# Nanobody replacements against arsenate reductase

Target, arsenate reductase: MENKKTIYFLCTGNSCRSQMAEAWGKQYLGDKWNVYSAGIEAHGVNPNAIKAMNEVNIDITNQTSDIIDANILNRADLVVTLCSHADAVCPSTPPHVNRVHWGFDDPAGKEWPEFQRVRDEIGERIKRFSETGE

Starting nanobody, numbered sequentially along the chain: QVQLQESGGGSVQPGGSLTLSCAASGYGVIIPAMGWFRQAPGKENEGVAAIFFTIKMITYADSVKGRFTISRDNAKDTVYLRMNSLKPEDTAIYYCASLAREDDSHEYSMYWGQGTQVTVSS

Here is the predicted structure of the unmutated complex.
């Protein structure tokens, strides 16, 4: 049994950016990290997020949209907020939980190229984290 | 659009109490969270308290824990901040804030009230 750290990707609705981040996180971090995502609300996984990840050969049809779980939040080694609203209103974390903000534009309600762009930006950021620890 | 109306500010002596209220209104909006921020003269804006309706969580700044209580009127989009044991350091403009979206949208916006002055002095 490997000793894995826990990373928790938070957004307001857990439908698009945090779902993409969960998917990229499982791909780049999954050997060393348990990867979860959640929101203040749970709106279901955005179909365009599913399509966008499918274009890069990542199937997220089994991912779920969830509200923040206090047990995961309190046990996380790293909490990552993905939008400025989630960062501004994020519930307090225990002192031992590191919290960082990696902000990305909200593609919901926007044109298809915005979904592709945000997908790729999130992937690049997580890949950089996997390589550098930062 | 969401409109936020604060009330309840004023002047009190140290040790006194005030209750702020904030009523939210708007057509076709969902408000999953509301809270209070404050800005003292020469200081940065800081979060004071927030209530997250969907995840049923409440947060407070360390400086106000045990003295302030945030609550919601179950029948209305109105939140209250009961401030007890007030100190001169609590003197600030207090702003109500709301996270909101339209009913069929997943696009959130942050809305702010105009602020209400709280002054604690002997």
């Amino acid at each position: 049994m490997e000793n894995k750290k826990t990373i928790y990707f938070l957004c307001t609705g857990n439908s698009c950016r945090s779902q993409m981040a969960e998917a990229w996180g499982k791909q780049y971090l999954g050997d060393k990290w348990n990867v979860y995502s959640a929101g203040i609300e749970a709106h279901g996984v955005n179909p365009n997020a599913i399509k966008a990840m499918n274009e890069v050969n990542i199937d997220i049809t089994n991912q779920t949209s969830d509200i923040i779980d206090a047990n995961i939040l309190n046990r996380a080694d790293l909490v990552v907020t993905l939008c400025s609203h989630a960062d501004a209103v994020c519930p307090s974390t225990p002192p031992h939980v590191n919290r960082v903000h990696w902000g990305f534009d909200d593609p919901a309600g926007k044109e298809w190229p915005e979904f592709q762009r945000v997908r790729d930006e999130i992937g690049e950021r997580i890949k950089r984290f996997s390589e550098t620890g930062e | 659009q969401v409109q936020l109306q604060e009330s309840g500010g004023g002047s009190v002596q140290p040790g006194g109490s005030l209750t702020l209220s904030c009523a939210a209104s708007g057509y076709g909006v969902i408000i999953p969270a509301m809270g209070w921020f404050r800005q003292a003269p020469g200081k940065e804006n800081e979060g004071v308290a927030a209530i997250f309706f969907t995840i049923k969580m409440i947060t407070y700044a360390d400086s106000v824990k045990g003295r302030f209580t945030i609550s919601r009127d179950n029948a209305k989009d109105t939140v209250y901040l009961r401030m007890n044991s007030l100190k001169p350091e609590d003197t600030a403009i207090y702003y109500c804030a709301s996270l909101a979206r339209e009913d069929d949208s997943h696009e959130y916006s942050m809305y702010w009230g105009q602020g209400t002055q709280v002054t604690v002095s002997s």

All structures and binding effects here are computed rather than measured, and may be mistaken.

## 1. T59S

Binder T59, in CDR2, rests against target P91. With T59S in place, predicted binding is stronger than for the starting design, and this mutant becomes the parent.

S59 lies against target S92 and hydrogen-bonds to its backbone and side chain. Serine keeps threonine's hydroxyl but lacks its methyl, which may ease the fit beside this target loop.

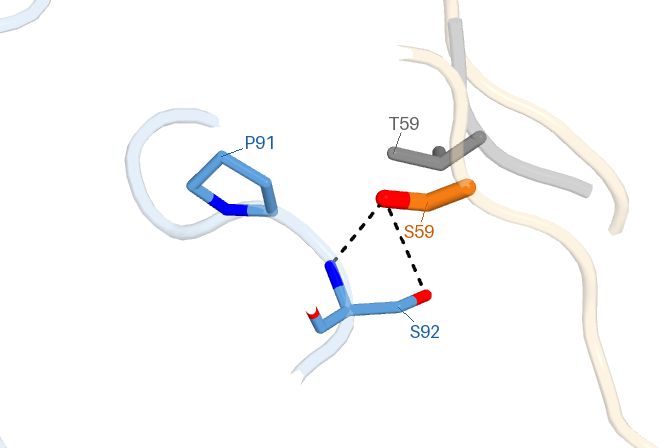
T59S beside target P91 and S92, with the old side chain gray, the new one orange and target residues blue. Only one of the repeated predictions is pictured each time, with dashes for its possible hydrogen bonds; the text counts only contacts that most of the models share.

## 2. P32V

Binder P32, in CDR1, touches target I40 and E41. The predicted binding call for P32V is a large loss, and the parent stays.

V32 touches the same pair, but CDR2 contacts shift. Binder T54 gains target E41 and S59 bonds to the C90 backbone, while binder F52, I55 and M57 lose target A88, P91 and L73, respectively. In this parent, proline's rigid ring may help position the neighboring loop.

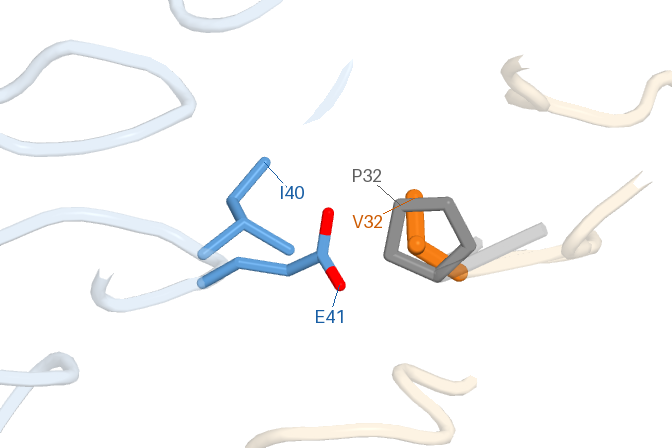
P32V with target I40 and E41.

## 3. Y108F

Binder Y108, in CDR3, lies against target T12 and E41, hydrogen-bonds to E41 and H43, and bonds to H85 through its own backbone. Modelled binding strength for Y108F seems lower than for the parent, so tyrosine stays.

F108 keeps the ring contacts and the backbone bond, but loses the hydrogen bonds to E41 and H43. The missing hydroxyl is the likely cause.

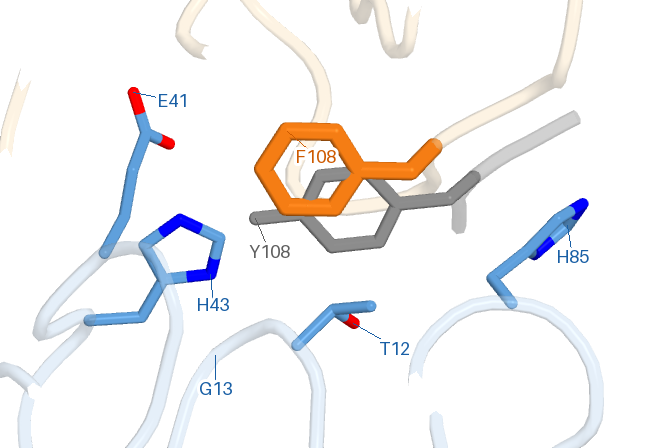
Y108F among target T12, G13, E41, H43 and H85.

## 4. I55Y

Binder I55, in CDR2, sits in a hydrophobic patch formed by target I40, I67, I68 and P91. The entry for I55Y is a large predicted regression from the parent, and the replacement is dropped.

The mutant cannot be placed reliably on the target, so its contacts are unknown. A bulky ring with a polar tip plausibly fits this patch poorly.

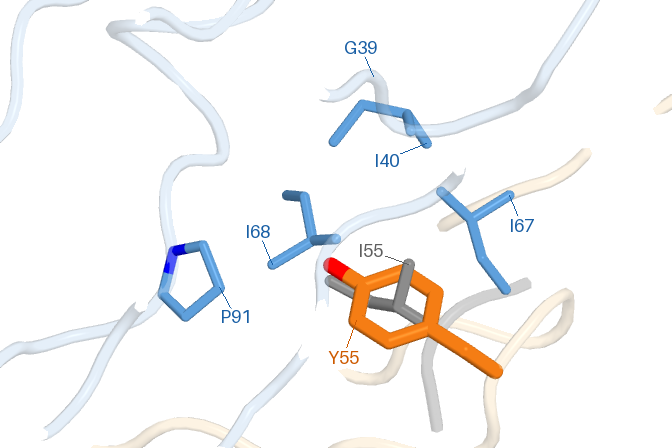
I55Y near target G39, I40, I67, I68 and P91.

## 5. I55M

Methionine now replaces binder I55 against the same patch. With I55M in place, binding is expected to be weaker than for the parent, which keeps isoleucine.

M55 reaches the three target isoleucines but not P91, and a few contacts shift elsewhere. Hydrophobicity alone seems insufficient: a branched side chain may fit better and lose less freedom on binding than flexible methionine.

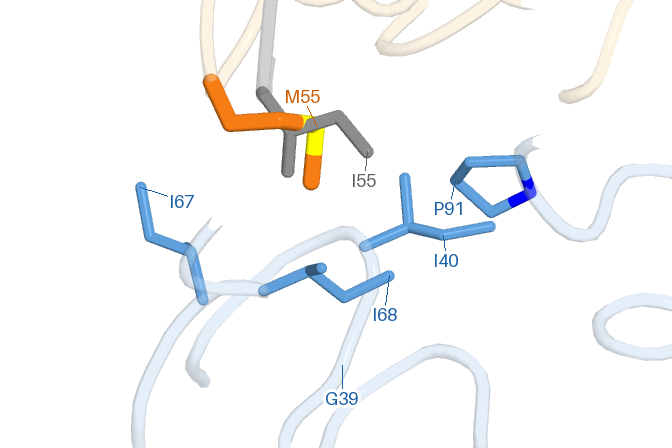
I55M near target G39, I40, I67, I68 and P91.

## 6. F52H/D103R

Binder F52, in CDR2, contacts target I40, A88, V89 and P91, while D103, in CDR3, has no lasting partner on the target. The computed binding call for F52H/D103R is a gain, and both replacements enter the parent.

H52 touches target V89 and hydrogen-bonds to its backbone, which a phenylalanine side chain cannot do. R103 finds no regular partner. Binder M110 gains V89, though T54 and S59 each give up hydrogen bonding and I55 leaves target P91. The new bond may explain the gain, but the charge reversal could also contribute.

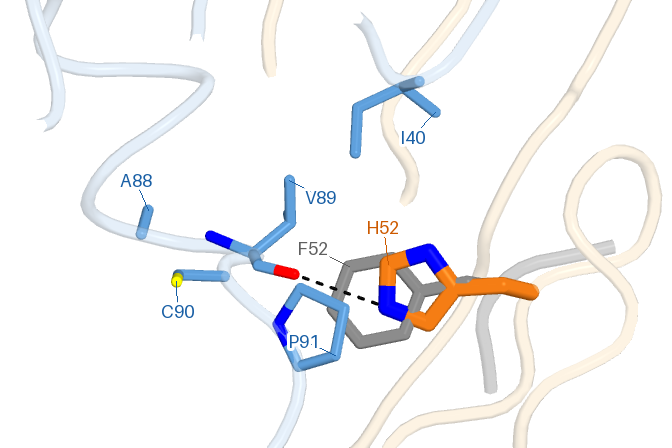
F52H with target I40, A88, V89, C90 and P91.

## 7. P32G

Binder P32 still lies against target I40 and E41. Predicted binding strength for P32G is far lower than for the parent, which is retained.

No dependable bound structure emerges. Glycine removes the side chain and loosens the backbone, and either effect could be responsible.

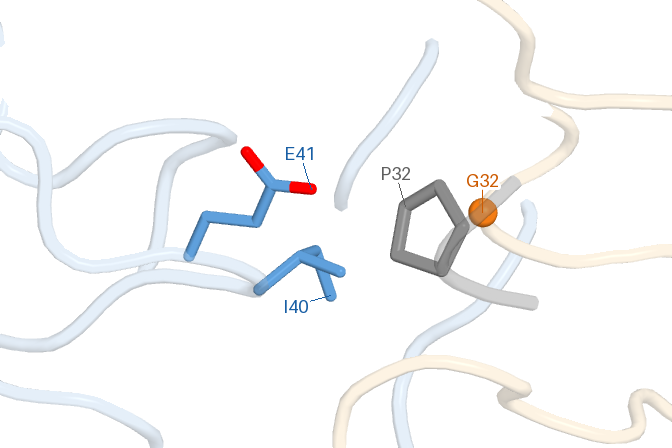
P32G with target I40 and E41.

## 8. R101N

Binder R101, in CDR3, forms a salt bridge with target E41 and leans on H43. R101N goes down as a large computed regression from the parent, so arginine stays.

The mutant's placement is uncertain. Asparagine is short and neutral, so losing the charge pair with E41 is a likely cost.

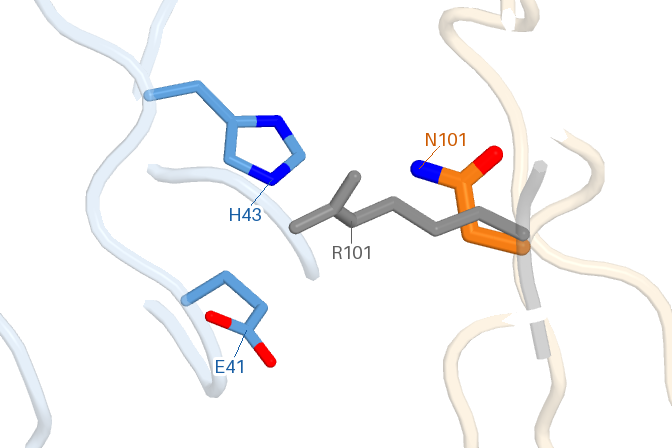
R101N with target E41 and H43.

## 9. S59L/M110Q

Binder S59 touches target P91 and S92 and bonds to the S92 backbone; binder M110, in CDR3, touches target V89. With S59L/M110Q in place, predicted binding is much weaker than for the parent, and neither replacement is kept.

The modelled complex is too uncertain to read. Leucine trades a hydroxyl for bulk, and glutamine makes a hydrophobic contact polar. Either could hurt, and their effects cannot be separated.

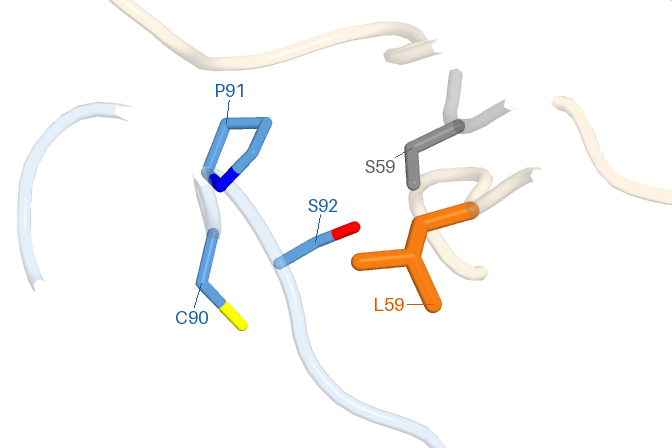
S59L beside target C90, P91 and S92.

## 10. P32V/T54I/I58T/S109T

Binder P32 contacts target I40 and E41. In CDR2, T54 touches E41 and I58 has no stable target contact; in CDR3, S109 grazes target H85. The predicted binding call for the four together is a gain, and this mutant becomes the parent.

V32 keeps proline's partners, I54 only brushes them, and T109 still grazes H85. T58 makes a backbone-to-backbone hydrogen bond with target S92, which binder S59 releases. Binder F37, H52 and M57 gain target A88, I40 and I68, respectively, while Y108 loses its packing against E41.

A reseated CDR2 may be the reason, but no single replacement can take credit. P32V alone is strongly unfavorable in mutant 2, so the changed surroundings apparently accommodate or outweigh it.

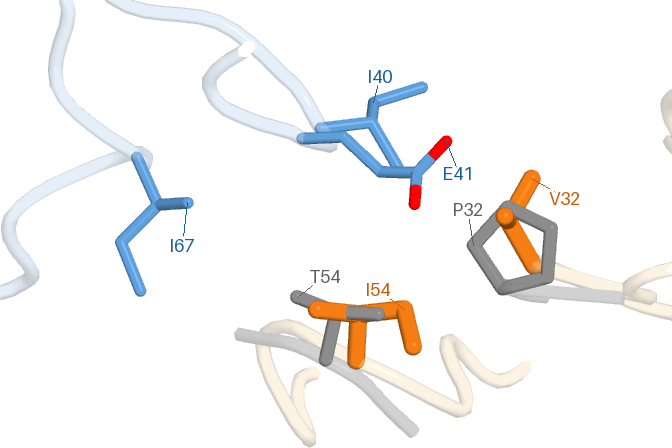
P32V and T54I with target I40, E41 and I67.

## 11. S59T

Binder S59 now touches only target P91, and S59T restores the starting residue. Computed binding strength for this mutant seems lower than for the parent, so serine stays.

T59 touches target P91 and S92 and hydrogen-bonds to S92 and the C90 backbone. These added contacts do not explain the loss, although the preference for serine agrees with mutant 1.

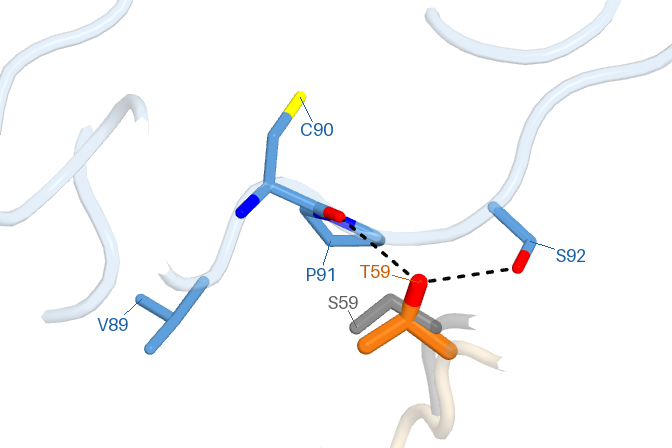
S59T beside target V89, C90, P91 and S92.

## 12. S59D

Aspartate replaces binder S59 next to target P91. The entry for S59D is a large predicted regression, and the parent is unchanged.

No trustworthy binding arrangement is found. A carboxylate may be costly to strip of water beside an uncharged stretch of target loop, whose backbone carbonyls it cannot hydrogen-bond to.

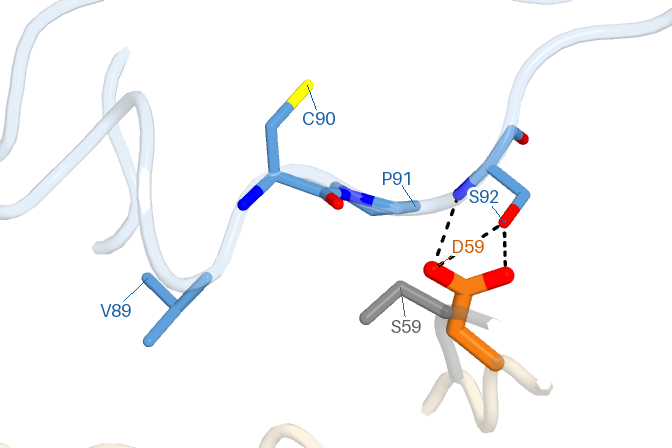
S59D beside target V89, C90, P91 and S92.

## 13. A50F

Binder A50, in CDR2, touches target V89. With A50F in place, modelled binding is stronger than for the parent, and the replacement is carried forward.

F50 has the same partner, while binder F37 loses target A88. The ring probably covers more of V89's hydrophobic surface than alanine's methyl can.

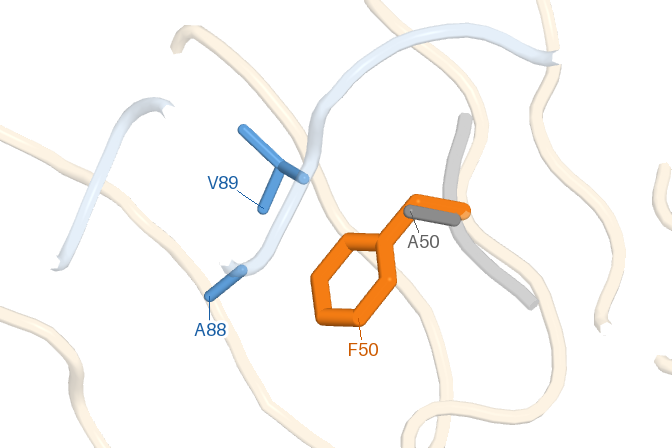
A50F with target A88 and V89.

## 14. R101N

In the current parent, binder R101 still pairs with target E41 and rests on H43. The predicted binding call for R101N is a loss, and arginine is kept.

This time the complex is readable: N101 hydrogen-bonds to E41, and binder I54 settles against E41 too. A neutral hydrogen bond apparently cannot replace the salt bridge and H43 contact. The penalty is milder than in mutant 8, perhaps because the rest of the interface now offers more support.

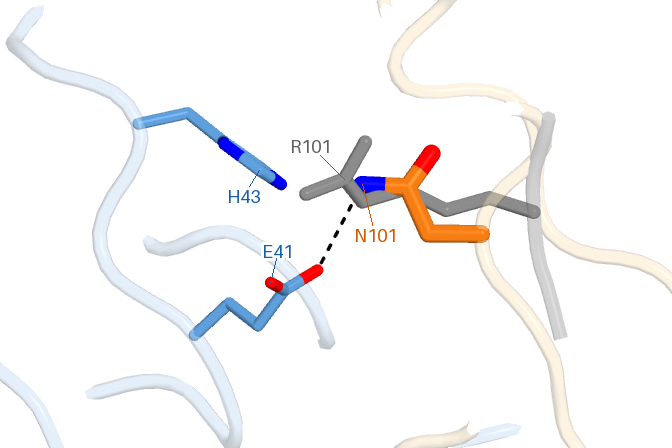
R101N with target E41 and H43.

## 15. T58E

Binder T58 bonds backbone to backbone with target S92. Predicted binding strength for T58E is about level with the parent, which keeps threonine.

E58 makes the same bond. Because that contact uses only main-chain atoms, it likely tolerates either side chain.

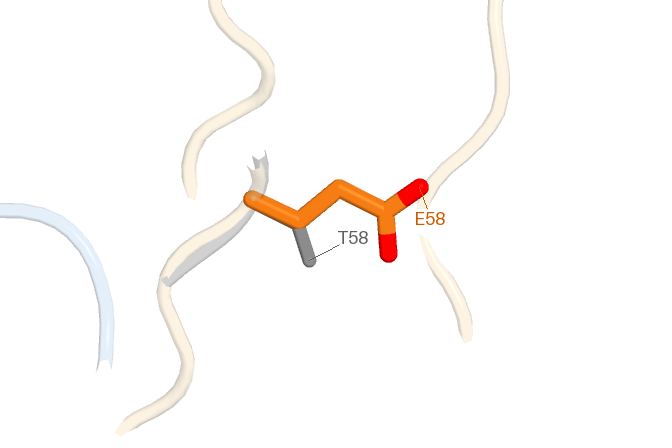
T58E, with no target residue near enough to be drawn.

## What the target wants

The best design overall is mutant 13, predicted to bind far more strongly than the start, with a confidently modelled interface. It carries P32V/A50F/F52H/T54I/I58T/T59S/D103R/S109T.

Final sequence: QVQLQESGGGSVQPGGSLTLSCAASGYGVIIVAMGWFRQAPGKENEGVAFIHFIIKMTSYADSVKGRFTISRDNAKDTVYLRMNSLKPEDTAIYYCASLARERDSHEYTMYWGQGTQVTVSS

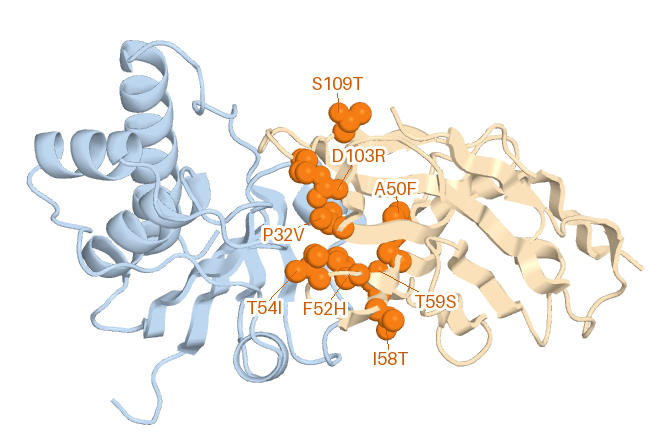
The final complex, with the target pale blue, the binder pale orange and side chains that differ from the start as orange spheres.

The predictions favor hydrophobic side chains matched in shape to their sites: branched binder I55 against target I40, I67 and I68, M57 alongside on I68, A70 and P91, and aromatic F50 on V89. Binder H52 adds a bond to the V89 backbone, and L99 spans target H85 and V89. Beside target P91 and S92, they favor a small serine at binder position 59, while position 58 bonds through its backbone and accepts threonine or glutamate.

At target E41 and H43, the predictions favor the positive charge of binder R101 and the hydroxyl of Y108, with H106 also resting on H43. Binder position 32 suits a compact nonpolar residue against target I40 and E41, though valine appears in an improved design only with other replacements. The predictions disfavor glycine at 32, tyrosine or methionine at 55, threonine or aspartate at 59, asparagine at 101, phenylalanine at 108, and the S59L/M110Q pair.